# Minibinder design against a Fulvivirga cyclophilin-like domain

The binder covers a stretch of β-strands, neighbouring loops and the C-terminal tail of a cyclophilin-like domain-containing protein from Fulvivirga. It is a helical minibinder of 66 residues.

Target sequence: MAVILLYGCCCDWGKKTYSRYMIVNDSDHELTLKSFDRESQTLQKTIQLLNKGDVWEFEKFETSEPGGGFLPPEYFFEGDSILVEFDAERVLIYVGSYSERNILYENNYDLKMIDDTNTVSRFTFTEADYENAEEIRG

Starting binder: SSSSSSSAAAMSAESPAALFFLAMELIQRLRNVSGDDGESRRERERLRRQIRELLRLLDAALAAQQ

Predicted structure:
């Protein structure tokens, strides 16, 4: 089988990309997120954002570019089920991936292209999220 | 005890995952209790107590594993 190579195809096999994912606490409450994976039946990650303005970050470097797609949030949470606790008083749960305001759905992130190789995707918890959370009075 | 074995799973389903998924199920049920009557309020209170206990057990189980 002959492979045709095009001239002017420079150089690096794929360009490096930076994808930064940020979870921000913009509420007046302490946040704890716990990520669980249903298949393995294990806790994968605990994230604490105890103060307003606190940020959790995940950064992924890629060395090739066939799709350049946004990482699904299950990748950096390492899980498919998220429990969020506000002040141990209210809870939110996220399962599945394509509902409005679901942290597991990439379309609910604010995506910003810094340049063609750098993106930032941000999910921000606000006071509205606290108000919509289920009170359990813990 | 922090064991994840489950052979006689009375009220001490001990694995963190089992506690978590049960709590999630009850939280979904709590969200679905609609109404302002006394029966609905009592059901929400019952669910809240159960959820708080499951989350307390979850936190204890996770602390014992770490």
């Amino acid at each position: 089988m002959a492979v045709i190579l095009l001239y002017g195809c420079c150089c690096d096999w794929g360009k490096k990309t930076y994808s930064r994912y940020m979870i921000v606490n913009d509420s007046d409450h302490e946040l704890t997120l716990k990520s669980f994976d249903r298949e393995s039946q294990t806790l994968q990650k605990t994230i604490q954002l105890l103060n307003k303005g606190d940020v959790w970050e995940f950064e992924k470097f890629e060395t090739s570019e066939p799709g350049g797609g946004f990482l699904p949030p299950e990748y950096f949470f390492e899980g498919d089920s998220i429990l969020v606790e506000f002040d141990a008083e209210r809870v939110l749960i996220y399962v599945g991936s394509y509902s409005e305001r679901n942290i597991l759905y990439e379309n609910n992130y604010d995506l910003k292209m810094i340049d063609d190789t750098n993106t930032v995707s941000r999910f921000t918890f606000t006071e509205a999220d606290y108000e919509n959370a289920e009170e359990i009075r813990g | 005890s922090s064991s994840s074995s489950s052979s006689a799973a009375a009220m001490s389903a001990e694995s963190p995952a089992a506690l978590f998924f049960l709590a999630m199920e009850l939280i979904q049920r709590l969200r679905n209790v609609s109404g302002d009557d006394g029966e609905s309020r009592r059901e929400r209170e019952r669910l809240r107590r159960q959820i708080r206990e499951l989350l307390r057990l979850l936190d204890a189980a996770l602390a014992a594993q770490q």

All structures and outcomes here come from computation, and no affinity has been measured. Every change is in the binder, and each mutant is built on and compared with the running best, initially the starting design.

## The target's tail and adjoining strands

The first mutant is Q28S+R31K+V33T. Binder Gln28 grazes the target's Ile93, Arg31 lies against its Glu134, and Val33 has no steady contact. The combination is expected to raise affinity for the target and becomes the running best. Ser28, Lys31 and Thr33 repeat the old contact pattern, which leaves the gain unexplained.

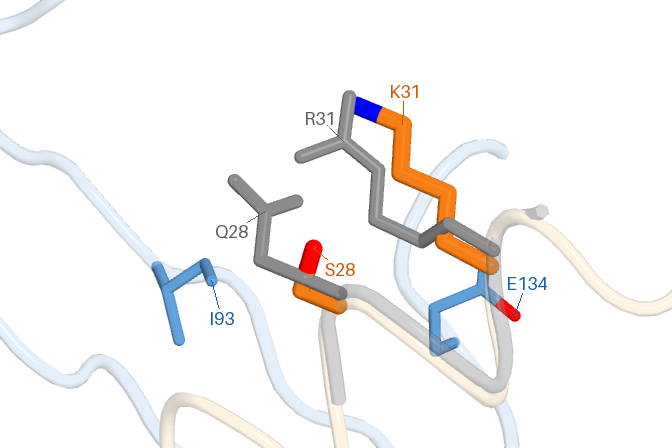
R31K and Q28S near target Ile93 and Glu134, with old side chains gray, new ones orange and target residues blue. In every panel, a dashed line is a polar contact in that particular model; the text counts only contacts that most of the models share.

S28D+R48F alters Ser28, beside the target's Ile93, and Arg48 in helix 3, which hydrogen-bonds to the backbone of target Glu135 and rests on Glu135 and Ile136. Relative to the running best, the pair seems to strongly disfavor the predicted complex. No reliable binding mode emerges. Phenylalanine cannot supply arginine's hydrogen bond, though the new charge at 28 may also hurt.

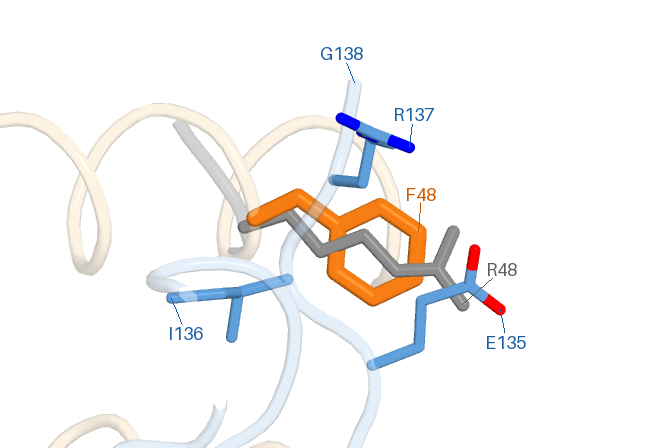
R48F beside target Glu135, Ile136, Arg137 and Gly138.

F20W+L30Y+R48Y+L62W puts large aromatics at Arg48 and elsewhere. Phe20 sits on the target's Phe36, Ser81 and Leu83, Leu30 brushes its tail, and Leu62 covers its Lys34 and Leu43. For binding, this presumably makes the binder far inferior to the running best. Trp20 reaches more of the target and hydrogen-bonds to its Ser81, but binder positions 48 and 52 both lose their hydrogen bonds to the tail backbone. Extra bulk apparently cannot compensate.

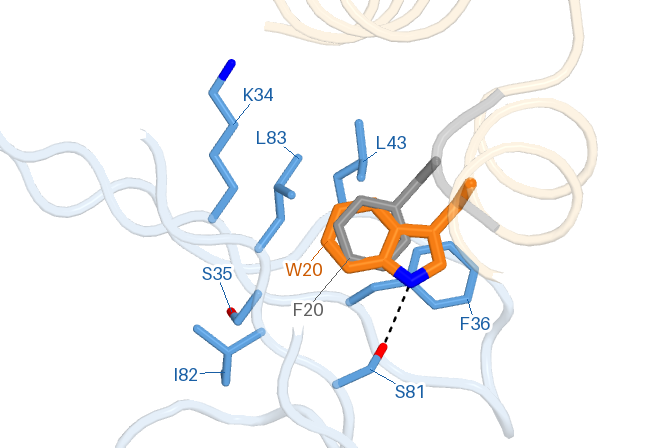
F20W among target Lys34, Phe36, Leu43, Ser81 and Leu83.

F21E+E43Y+R48K replaces Phe21, which meets the target's Phe36, Arg38 and Ser81, along with the non-contacting Glu43 and Arg48. With these changes, predicted affinity falls. Glu21 gives up the ring's packing, and Lys48 stays against the tail without the backbone hydrogen bond. Either loss could be responsible.

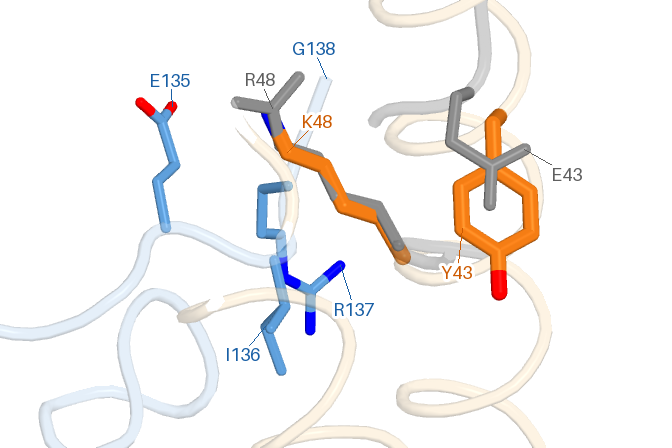
R48K and E43Y, with target residues Glu135 to Gly138.

K31V+R48N shortens Lys31, which rests on the target's Glu134, and the tail-bound Arg48. In this variant, the modelled bond with the target is much weaker than in the running best. Val31 still meets Glu134, though without a complementary charge, while Asn48 hardly reaches the tail, probably because it is too short.

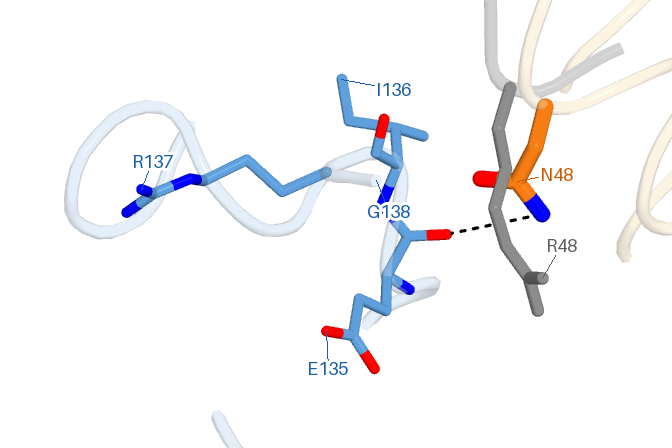
R48N next to target Glu135, Ile136 and Arg137.

## Around the target's Phe36 and Gln41

In A17Y+L58I, the outgoing Ala17 touches the target's Gln41, and Leu58 skims its Lys34 and Phe36. The pair is expected to raise affinity and is carried forward. Tyr17 spreads over target Phe36, Asp37, Arg38 and Gln41, with a backbone-to-backbone hydrogen bond to Gln41, and Ile58 settles on Phe36. Binder Ser15 and Pro16 also join the interface, while Phe21 loses contacts. Fuller coverage of this patch probably explains the gain, though neither change is tested alone.

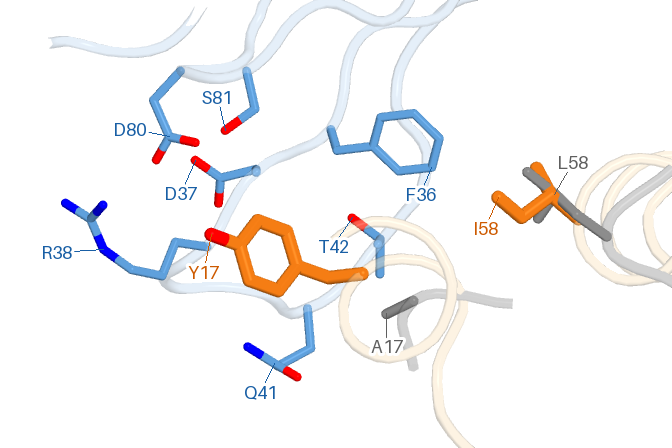
A17Y and L58I around target Phe36, Asp37, Arg38 and Gln41.

F20G+E45D+L55Y+L62Q involves Phe20, now lying across the target's Phe36, Ser81, Leu83, Ile93 and Val95. Glu45 and Leu55 make only glancing contacts, and Leu62 rests on target Leu43. Relative to the running best, the set is predicted to strongly disfavor complex formation. The binder has no dependable placement. Glycine removes a central ring and tends to destabilize helices, making it a likely contributor.

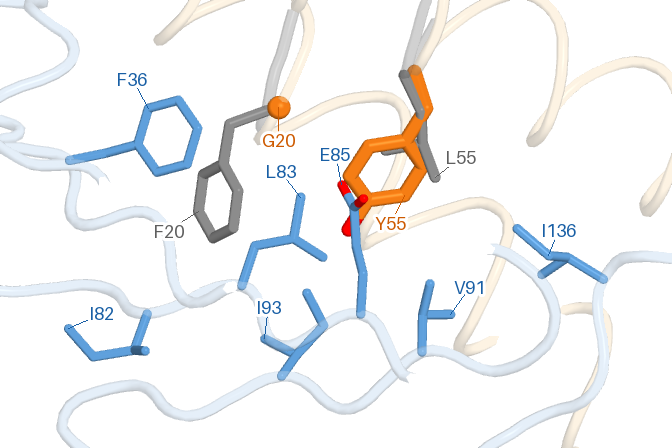
F20G and L55Y laid onto the earlier design's pose, near target Phe36, Leu83, Val91 and Ile93.

Y17F+R48K removes the hydroxyl from Tyr17, on the target's Phe36–Gln41 patch, and swaps the tail-bound Arg48 for lysine. These conservative changes presumably leave the binder far inferior in predicted binding. Phe17 loses contact with target Asp37, and the hydrogen bonds from binder positions 15, 17 and 48 disappear. Loosening both sites together may explain the size of the drop.

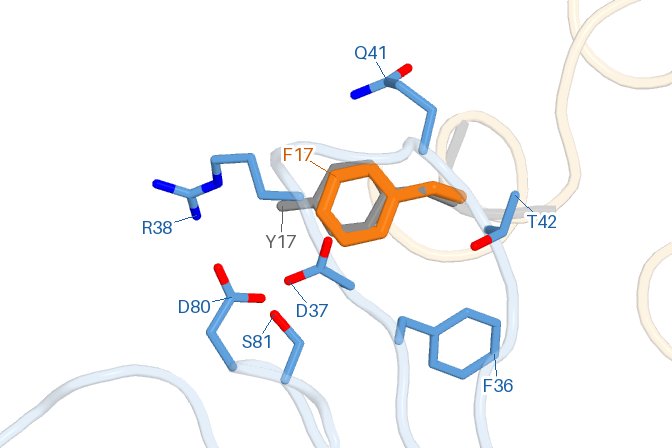
Y17F beside target Phe36, Asp37, Arg38 and Gln41.

Y17T+L55E replaces the same tyrosine and Leu55, which lightly touches the target's Leu83, Glu85, Val91 and Ile136. With this pair, computed affinity falls sharply. The complex cannot be modelled with confidence. Threonine is probably too small for the patch, and Glu55 would bring a negative charge to a largely hydrophobic spot near the target's Glu85.

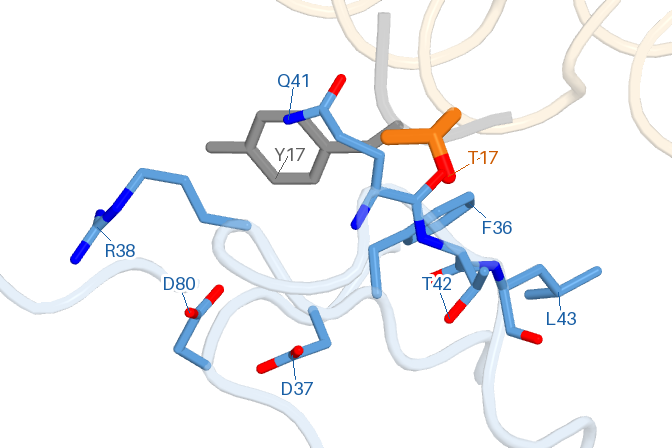
Y17T laid onto the earlier design's pose, near target Phe36, Arg38 and Gln41.

Y17W+F20M+R48K+R52Y changes the contacting rings Tyr17 and Phe20, together with Arg48 and Arg52, which hydrogen-bond to the backbone of target Glu135 and Ile136, respectively. In this variant, the predicted bond is weaker than in the running best. Trp17 keeps the tyrosine's contacts and adds a hydrogen bond to target Asp80. However, Met20 misses target Leu83 and Val95, and both bonds to the tail backbone vanish, although Tyr52 bonds to target Arg137. These losses probably outweigh the additions.

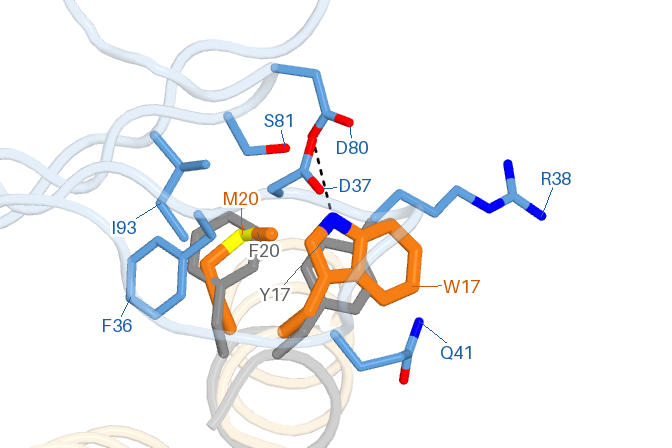
Y17W and F20M with target Phe36, Gln41, Asp80, Ser81 and Ile93.

## The Lys34 edge and the Ile93 patch of the target

In S5D+A8T+E45A+L62E, Ser5 and Ala8 have no steady contact, Glu45 grazes the target's Gly138, and Leu62 sits on its Leu43. The set is expected to raise affinity and becomes the running best. Glu62 still packs against Leu43, while adding a salt bridge to target Lys34 and a hydrogen bond to target Thr46. It is the likeliest source of the gain, since the other new residues make no lasting contact.

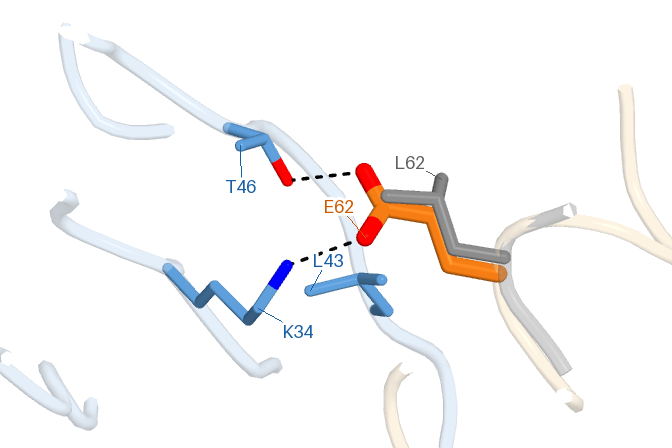
L62E with target Lys34, Leu43 and Thr46.

A18E+M24K+L26D introduces charges along helix 2. Ala18 brushes the target's Gln41, Met24 covers its Ile93 and Val95, and Leu26 has no steady partner. Relative to the running best, predicted complex formation seems essentially unaffected, and the changes are not kept. Lys24 retains methionine's contacts, plausibly through the hydrocarbon part of its side chain.

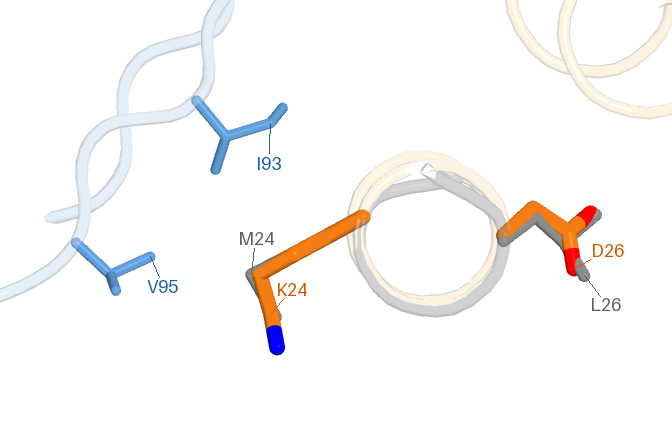
M24K and L26D, with target Ile93 and Val95.

F20M+L30F+K31H+R52E changes the central Phe20, plus Leu30 and Lys31 on the target's Glu134 and Arg52 on its Ile136. In modelled binding, this presumably makes the binder inferior to the running best. His31 gains a hydrogen bond to Glu134, but Phe30 barely reaches the tail, Met20 again covers less surface, and Glu52 lacks the backbone hydrogen bond. The cost may be shared among these losses.

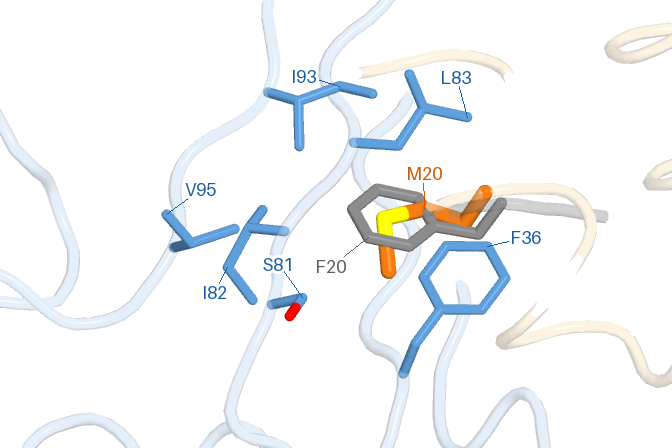
F20M near target Phe36, Ser81, Leu83, Ile93 and Val95.

A18E+M24K revisits Ala18, beside the target's Gln41, and Met24, on its Ile93 and Val95. With this pair, predicted affinity stays about where it was, and the running best stands. Both positions keep their contacts. The similar outcome with and without L26D suggests that this change matters little here.

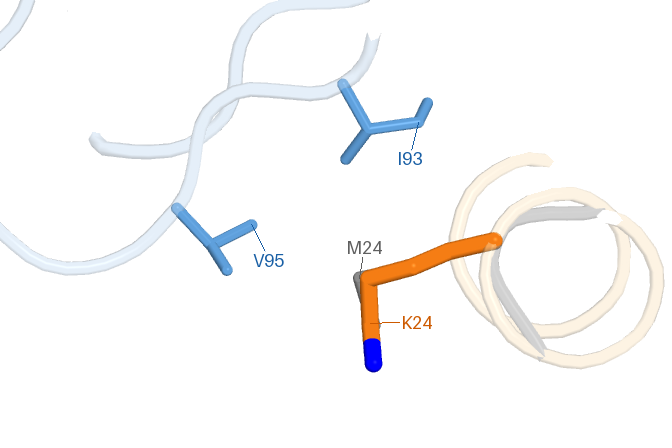
M24K against target Ile93 and Val95.

A23I+M24K+L26D combines the Met24 change, over the target's Ile93 and Val95, with changes at the non-contacting Ala23 and Leu26. In this variant, the computed bond is much weaker than in the running best. Ile23 grazes Ile93, Lys24 slips off it, and binder Tyr17 leaves target Phe36 and Asp37. Because M24K and L26D are tolerated alongside A18E, the bulkier Ile23 is the main suspect, perhaps shifting helix 2.

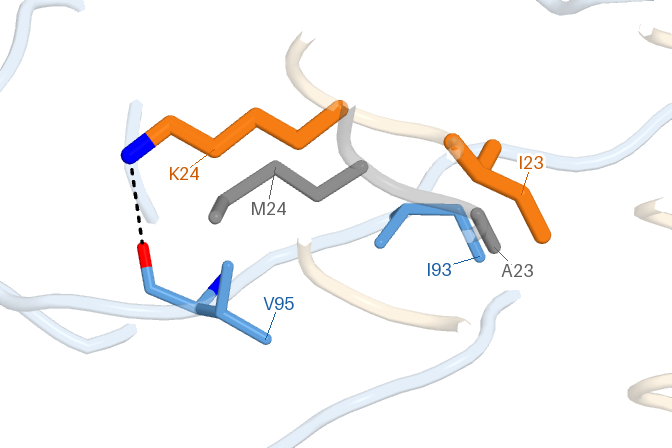
M24K and A23I near target Ile93 and Val95, with the old binder laid onto the new pose.

P16D+F20H+R48A+E62L alters Pro16, on the target's Phe36 and Leu43, as well as the central Phe20, the tail-bound Arg48 and the salt-bridging Glu62. The combination is expected to lower affinity greatly. Asp16 and His20 form hydrogen bonds to target Gln41 and Ser81, respectively, but Ala48 loses the bond to the tail, and Leu62 loses those to target Lys34 and Thr46. The new polar contacts appear to be a poor exchange.

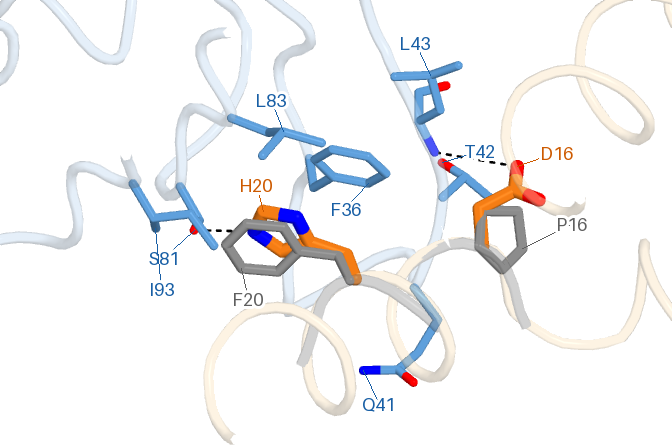
F20H and P16D with target Phe36, Gln41, Leu43, Ser81 and Leu83.

## What the target wants from a binder

The best design overall carries S5D+A8T+A17Y+Q28S+R31K+V33T+E45A+L58I+L62E. It is predicted to bind far better than the start, with a confidently modelled interface.

Final binder: SSSSDSSTAAMSAESPYALFFLAMELISRLKNTSGDDGESRRERARLRRQIRELLRLIDAAEAAQQ

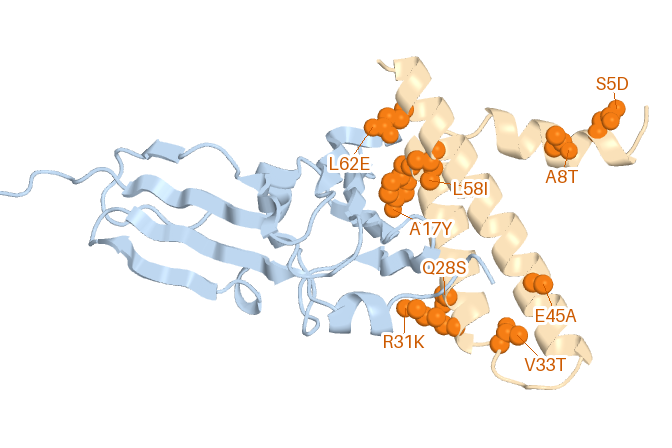
The final complex, with the target pale blue, the binder pale orange and side chains that differ from the start as orange spheres.

The predictions favor phenylalanine at binder position 20, spanning the target's hydrophobic strand surface, and tyrosine at 17, covering its Phe36–Gln41 patch. Binder Pro16, Ile27, Ile51, Leu55 and Ile58 supply the surrounding nonpolar packing, and position 24 appears to accept either methionine or lysine.

At the edges, they favor arginines at 48 and 52 to hydrogen-bond to the target's tail backbone, and glutamate at 62 to join binder Asp59 in pairing with target Lys34.

They argue against extra bulk at 23, a small residue at 17, and replacing Phe20 or either arginine. Even lysine at 48 fails to keep the backbone bond. Every mutant combines several changes, so these preferences for individual positions remain inferences.